# Mutating a minibinder against an RloB domain-containing protein

The target is an RloB domain-containing protein from Spirochaetia.

Target sequence: MRMDSMGKGRHSSPARKMKPMILVFCEGDTEDVYVNLLKTRYRIPMKIVSKITGQRISPALIMRHIKNERLNGNDTIHTFLLYDLDVDGISEKIQRCQGIMICCNPCTEQWFLLHEKEQYAFLTTEACIQTLKKEPGWEDYKKGSLSETQKQRLWEHREQACARAKTLTDFENPSAPLYHLIGLRSMQATEV

Starting binder sequence: MSARLSLEDFYPLQYRIALATARALGLPEDPEEVETVPGDEDDLLVEFRFGDVDINVFAENSENPAAPPRVEVIVIVRPTEEQ

Folding the sequences together gives this model.
Amino acid sequence: MRMDSMGKGRHSSPARKMKPMILVFCEGDTEDVYVNLLKTRYRIPMKIVSKITGQRISPALIMRHIKNERLNGNDTIHTFLLYDLDVDGISEKIQRCQGIMICCNPCTEQWFLLHEKEQYAFLTTEACIQTLKKEPGWEDYKKGSLSETQKQRLWEHREQACARAKTLTDFENPSAPLYHLIGLRSMQATEV
Amino acid sequence: MSARLSLEDFYPLQYRIALATARALGLPEDPEEVETVPGDEDDLLVEFRFGDVDINVFAENSENPAAPPRVEVIVIVRPTEEQ
């Protein structure tokens, strides 16, 4: 009887314990680029990974990705969902997915704006982007990319942005509740 | 014209795939548990437990409605416990 452990891959010794993973599902490039900034800057005993899942998020799609990461040996996964809430019905759909919602209303650029100023009024997605581009250092901003100056400002002001975001009602316009990710105890344990 | 399948079409296909896979692996004839993770109208994940082996079948329509659906099968074999 063949009961070899072809699927185990760990015959020589107990498998090494993988670092816990922070897995952020991103709607598109804008979110992905921001999460990669966090990955580059944080020095913590956790992996920060972004995956672009596109506009057709569903509970099944998210669970499929989580299970694939488990097959890669990642036993402890903290899952976050970073989507724009500028589409009718999308919030209810995302709520059924595995993971903590850190979705921005109307869009991720509201989160970027909170790094620069208090922005508490309703904005459409287009107005939010245009307002961001009026801020010094953001004039050349475009979706899906961040200049080195923009990355540095997002890094330096992230705690102030969290404080501003906490004054807003999650998932209403405006909101950007990324303090649920940045404020995690494990993200803060090794910082000075 | 459209190659899209409904969830009612996906589930029997996923069930047949899981049973065929289990049969090929010499697993019990029937799963101990079957759980559905609902997606939207375009995808479905079904999880099948056969003792120490899970067979998970994910099916999804393409964003291009003329393209055929995709099915992914993931087999998870849990290690034998040591004495």

All structures, and all judgments of whether a mutation strengthens, weakens or preserves binding, are computed rather than measured.

## Candidate 1: L45F+I76R+T80S

Binding is evaluated for L45F+I76R+T80S, which is predicted to help greatly relative to the starting design. Leu45, on the binder's second strand, only grazes Ala60, Met63 and Arg64 of a target helix. Phe45 rests against all three and also reaches the target's Lys67. An aromatic ring offers a broad surface to methionine and to the hydrocarbon stems of arginine and lysine.

Binder position 76 lies against the target's Leu71 as either isoleucine or arginine, and loop position 80 has no lasting contact. The binder's Asp40 loses its packing against target Ser58. The ring is the most visible explanation for the gain, although its effect is not isolated. All three mutations enter the baseline, the best design so far.

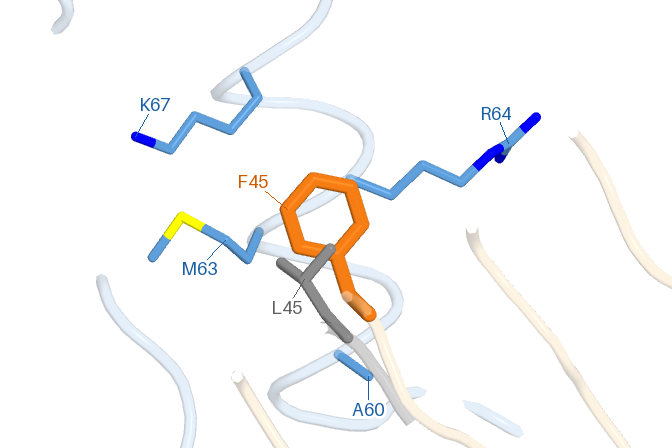
L45F beside target Ala60, Met63, Arg64 and Lys67, with the old side chain in gray, the new one in orange and target residues in blue. Each close-up shows one of several predicted models, with close polar atoms joined by dashes; a bond that most other predictions lack is treated as absent in the text.

## Candidate 2: D40Q+E47Y

The predicted binding outlook for D40Q+E47Y is strongly negative. In the baseline, the binder's Asp40 and Glu47 form salt bridges with the target's Lys93 and Lys67, respectively. Gln40 instead hydrogen bonds to target Arg96 and the backbone of Ile57, and lies against Ser58 and Lys93. Tyr47 hardly reaches Lys67. The new neutral contacts apparently cannot replace charge pairing on this basic surface. The baseline stands.

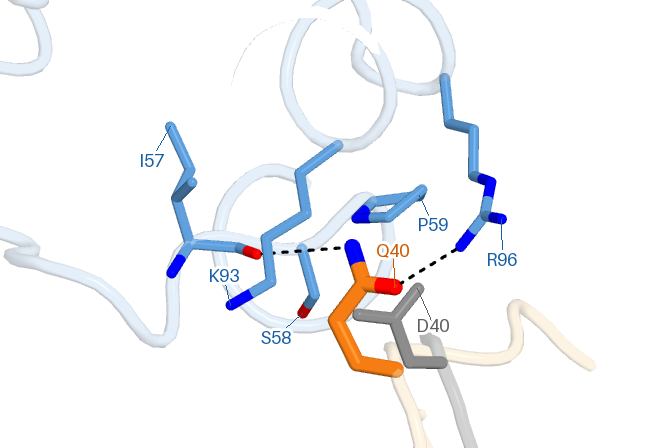
D40Q with target Ile57, Ser58, Pro59, Lys93 and Arg96.

## Candidate 3: P12A+I74R

Following P12A+I74R, the complex with the target is predicted to be more stable. Position 12, in the binder's first helix, has no steady contact before or after. On the fourth strand, Ile74 only brushes the target's Asn68, whereas the longer Arg74 lies against target Leu71. It also comes near the target's Arg64, which should be electrostatically unfavorable. The added packing may outweigh that cost, or alanine may suit the binder's helix better than proline does. Both mutations are carried forward.

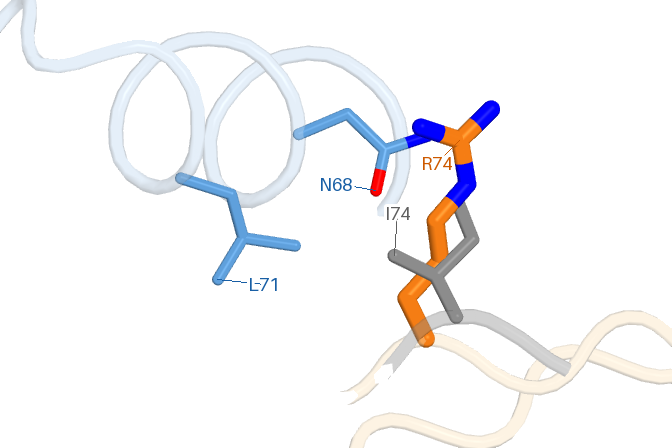
I74R with target Asn68 and Leu71.

## Candidate 4: D43F+Q83W

In predicted binding, the D43F+Q83W variant is severely impaired. The baseline's Asp43, on the second strand, hydrogen bonds to the target's Ser58, while the binder's terminal Gln83 has no regular partner. The variant cannot be placed reliably on the target, so its contacts are unknown. Phenylalanine cannot make the aspartate's hydrogen bond and needs much more room, which plausibly contributes. Neither mutation is kept.

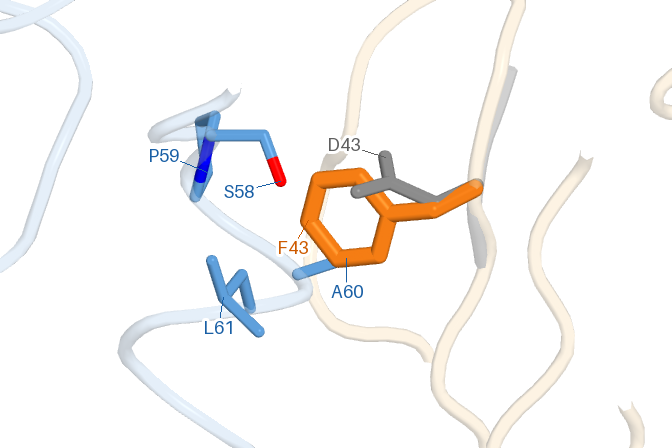
D43F, with the variant overlaid on the baseline's pose, near target Ser58, Pro59, Ala60 and Leu61.

## Candidate 5: V37I+E63D+R74Q

Binding is computed for V37I+E63D+R74Q, which hurts it greatly. On the binder's first strand, Ile37 meets the target's Pro59 and Met63, as valine does. Loop position 63 trades packing against target Arg56 for a salt bridge to it. Gln74 keeps the contact with target Leu71, adds a hydrogen bond to Asn68 and removes the positive charge near Arg64.

These changes look harmless or helpful, so the local contacts do not explain the result. One loss appears elsewhere, a salt bridge between the binder's Glu35 and the target's Lys67. The baseline is unchanged.

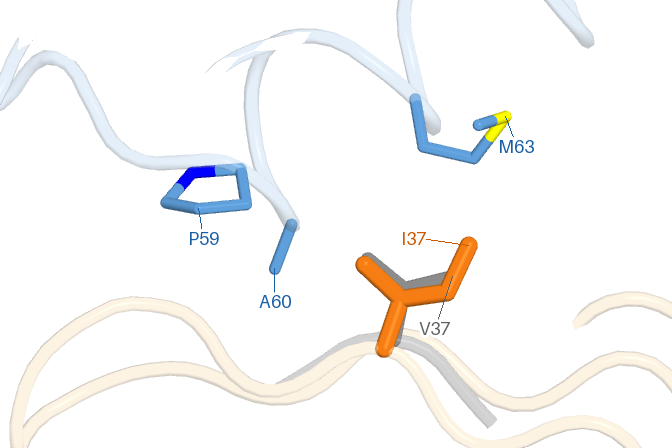
V37I with target Pro59, Ala60 and Met63.

## Candidate 6: D43E+L44F+F45M

For D43E+L44F+F45M, the computed binding outlook is very poor. These positions run consecutively along the binder's second strand. In the baseline, Asp43 bonds to target Ser58, Leu44 skims target Ala60, and Phe45 covers the target helix from Ala60 to Lys67. No dependable arrangement of the new complex emerges. A longer acid may misplace the hydrogen bond, and flexible methionine may substitute poorly for a flat ring, but the effects cannot be separated. All three mutations are dropped.

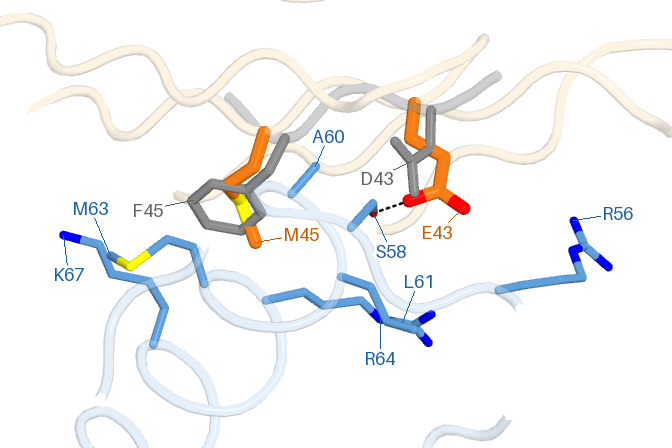
F45M and D43E with target residues including Ser58, Ala60, Met63, Arg64 and Lys67.

## Candidate 7: A3L+E33V

Following A3L+E33V, the modelled complex is more stable. Neither binder position, 3 in a loop or 33 on the first strand, touches the target consistently before or after mutation. The contact gained lies elsewhere, as the binder's Val37 now also meets the target's Ala60. Valine favors strand structure, so an indirect effect on the first strand is conceivable, but the contacts do not establish a cause. Both mutations join the baseline.

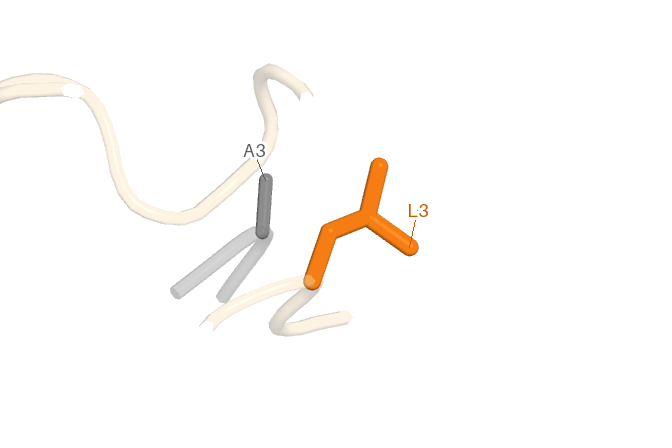
A3L, with no target residue near enough to be drawn.

## Candidate 8: V37F+E82D

As a binder, the V37F+E82D variant is expected to be much weaker. The binder's Val37 sits against the target's Pro59, Ala60 and Met63, whereas Phe37 retains only Met63. Binder loop position 82 has no stable contact with either acid. The likely reading is that compact valine fits this nonpolar patch better than a ring does: a larger side chain need not make more contact. The baseline is retained.

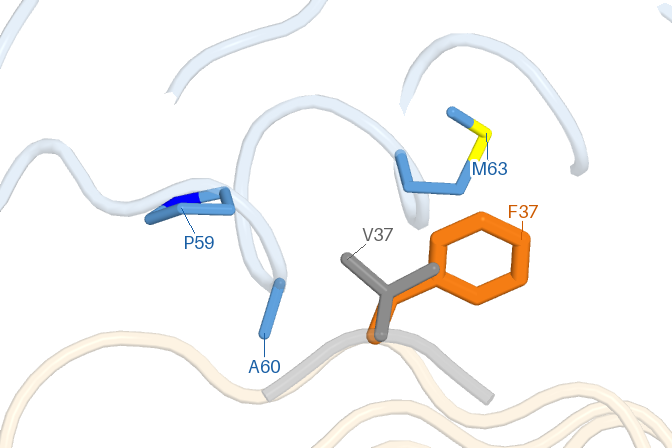
V37F with target Pro59, Ala60 and Met63.

## Candidate 9: F45Y+E47K

Binding is assessed for F45Y+E47K, which is predicted to hurt substantially. The binder's Tyr45 covers the same target residues as phenylalanine. Lys47, however, replaces glutamate's packing and salt bridge with a positive charge close to the target's Lys67. Turning attraction into repulsion is the more evident cause, though a cost from the tyrosine hydroxyl cannot be excluded. Neither mutation is adopted.

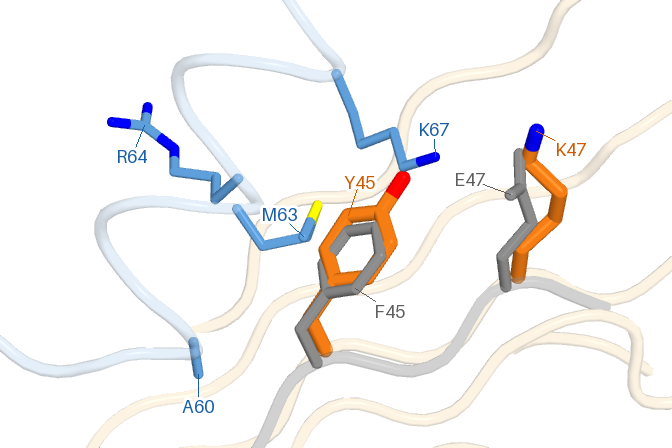
F45Y and E47K with target Ala60, Met63, Arg64 and Lys67.

## Candidate 10: E72D+E82D

The modelled binding outlook for E72D+E82D is negative. Glu72, on the binder's fourth strand, forms a salt bridge with the target's Arg64, and Asp72 preserves it. Binder position 82 again has no lasting partner. The contacts therefore show no clear loss. Aspartate is one methylene shorter and may make the bridge with poorer geometry, but this is an inference. The baseline stays.

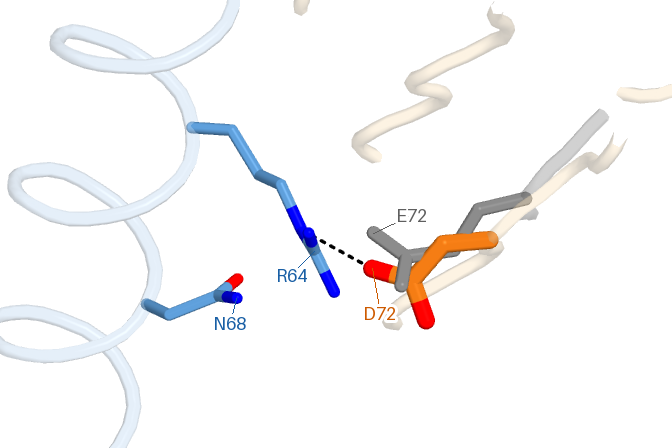
E72D with target Arg64 and Asn68.

## Candidate 11: D43Q+N61Q+R76V

Following D43Q+N61Q+R76V, the predicted complex is far less stable. The binder's Gln43 keeps the hydrogen bond to target Ser58 and adds one to the backbone of Arg56, but gives up aspartate's charge and its packing against Ala60. Binder loop position 61 retains its backbone hydrogen bond to target Arg56, and Val76 still meets target Leu71.

Elsewhere, the backbone hydrogen bond from the binder's Gly39 to the target's Arg96 disappears. That loss, the neutralized position 43 and the shortened position 76 could each contribute. The mutations are discarded.

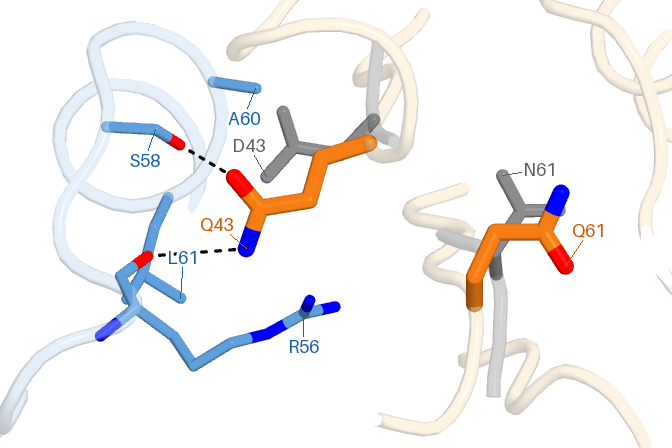
D43Q and N61Q with target Arg56, Ser58, Ala60 and Leu61.

## Candidate 12: E29D+N61R+R76I

In computed binding, the E29D+N61R+R76I variant is greatly impaired. Binder loop position 29 has no steady contact in either form. Arg61 keeps asparagine's backbone hydrogen bond to the target's Arg56, and Ile76, the starting residue, touches target Leu71 as arginine does.

The unchanged contacts leave the decline unexplained. An added positive charge near Arg56 may be unwelcome, or Arg76 may supply part of the gain seen in candidate 1. The baseline holds.

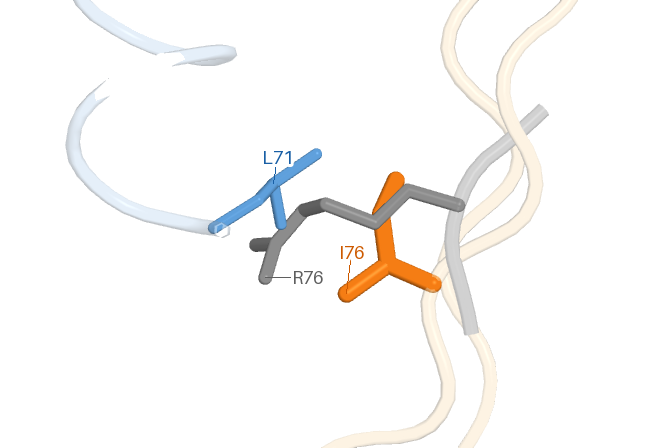
R76I with target Leu71.

## Candidate 13: E47D+E72D

Binding is modelled for E47D+E72D, which weakens it sharply. Both shortened binder acids keep their salt bridges, Asp47 with the target's Lys67 and Asp72 with its Arg64. Asp47, however, loses the packing that glutamate makes against Lys67. The decline is larger than in candidate 10, which also contains E72D, suggesting that length matters at position 47 as well as charge. Both glutamates remain in the baseline.

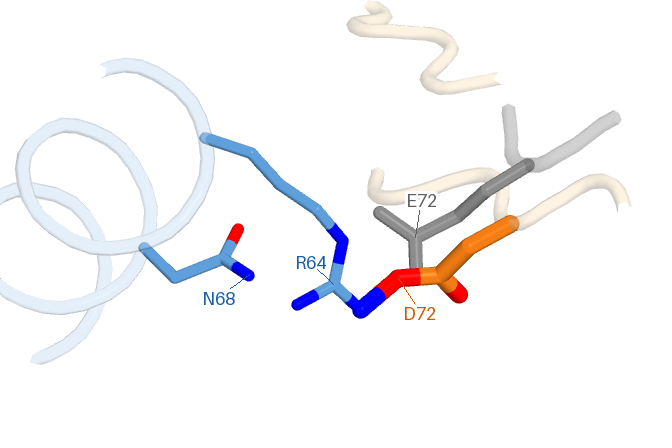
E72D with target Arg64 and Asn68.

## Candidate 14: F45Q+N56T+E63V

For F45Q+N56T+E63V, the predicted binding outlook is highly unfavorable. In the baseline binder, Phe45 spans the target helix, Asn56 on the third strand lightly touches target Lys67, and Glu63 rests against target Arg56. The variant's position on the target is too uncertain for new contacts to be read. Exchanging the ring for a polar amide probably sacrifices nonpolar packing, although the other mutations may share responsibility. None is carried forward.

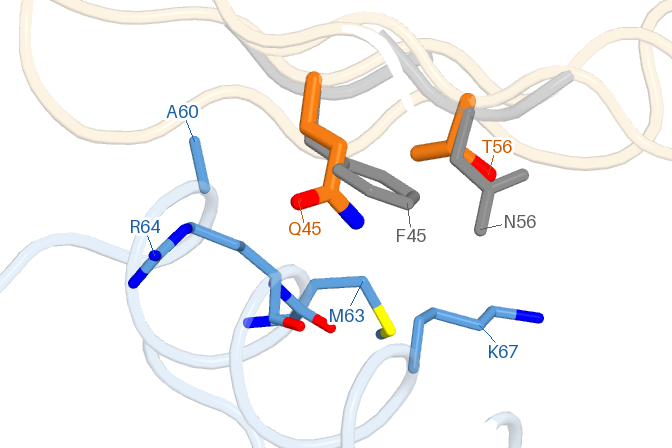
F45Q and N56T, with the variant overlaid on the baseline's pose, near target Ala60, Met63, Arg64 and Lys67.

## Candidate 15: V37F+F45M+E47Q

Following V37F+F45M+E47Q, the complex is expected to be much less stable. The binder's Phe37 loses target Pro59 and gains Lys67, while keeping Ala60 and Met63. Met45 retains most of the ring's partners but loses target Met63. Gln47 still lies against target Lys67, with a hydrogen bond in place of the salt bridge. Altered nonpolar packing and a lost charge pair are both plausible causes, consistent with candidates 2, 6 and 8. The baseline is kept.

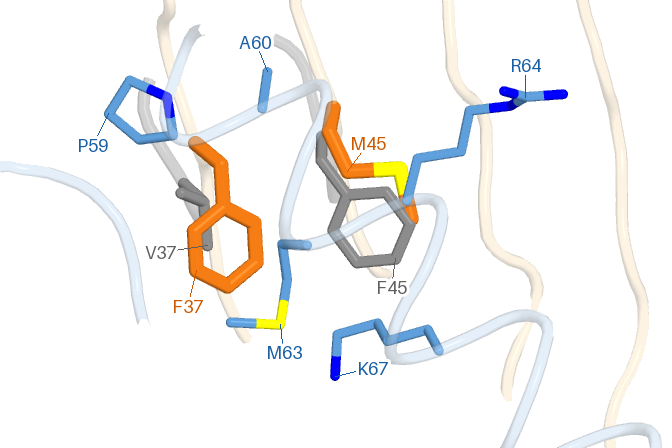
F45M and V37F with target Pro59, Ala60, Met63, Arg64 and Lys67.

## Candidate 16: D43E+F58L+E72L

As for binding, the D43E+F58L+E72L variant is predicted to be far worse. In the baseline binder, Asp43 contacts target Ser58 and Ala60, Phe58 on the third strand lies against target Ala60, Leu61 and Arg64, and Glu72 pairs with that same arginine. No trustworthy model of the new complex is obtained. Leu72 cannot form a salt bridge, Leu58 offers less surface than a ring, and Glu43 lengthens a hydrogen-bonding side chain. Any of these could matter, and none is retained.

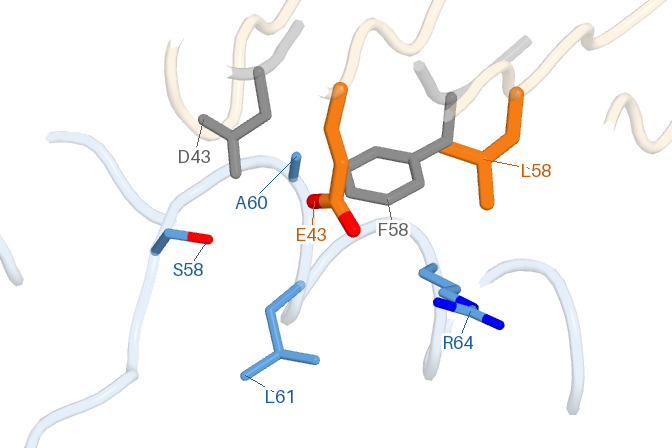
D43E and F58L with target Ser58, Ala60, Leu61 and Arg64.

## The final design and what the target favors

The best design is candidate 7, which carries A3L+P12A+E33V+L45F+I74R+I76R+T80S relative to the start. It is predicted to bind far better than the starting design, and its interface is modelled with confidence.

Final binder sequence: MSLRLSLEDFYALQYRIALATARALGLPEDPEVVETVPGDEDDLFVEFRFGDVDINVFAENSENPAAPPRVEVRVRVRPSEEQ

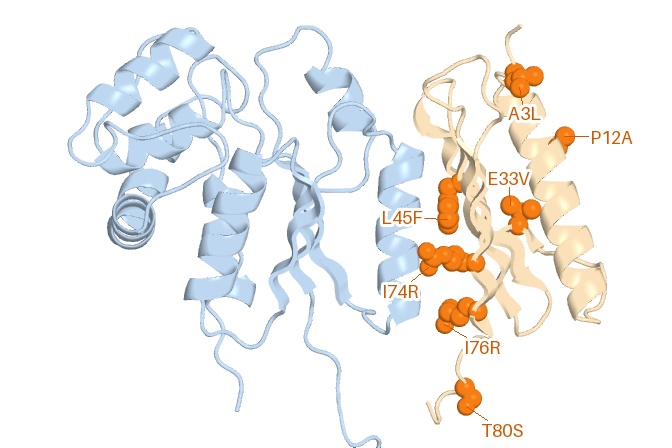
The whole final complex, with the target in pale blue, the binder in pale orange and side chains that differ from the start as orange spheres.

The predictions favor close nonpolar packing against the target helix that runs through Ala60, Met63 and Arg64. The binder supplies it with phenylalanines at 45 and 58 and a compact valine at 37. Farther along, its Arg74 and Arg76 lie against target Leu71, with Arg74 also meeting Asn68.

Around this patch, the predictions favor acids facing the target's basic residues: binder Asp40 with Lys93 and Arg96, binder Glu47 with Lys67, and binder Glu72 with Arg64. Length appears to matter, with glutamate preferred at 47 and 72 and aspartate at 43, where it hydrogen bonds to target Ser58. The binder's Gly39 and Asn61 add backbone hydrogen bonds to target Arg96 and Arg56, respectively, and its Glu63 rests against Arg56.

The predictions disfavor variants that neutralize, reverse or resize these acids, enlarge Val37, replace either phenylalanine or remove Arg74 or Arg76. Because every candidate combines mutations, each single-position preference is an inference, best supported at binder positions 43, 45 and 47, where several different replacements all accompany weaker predicted binding.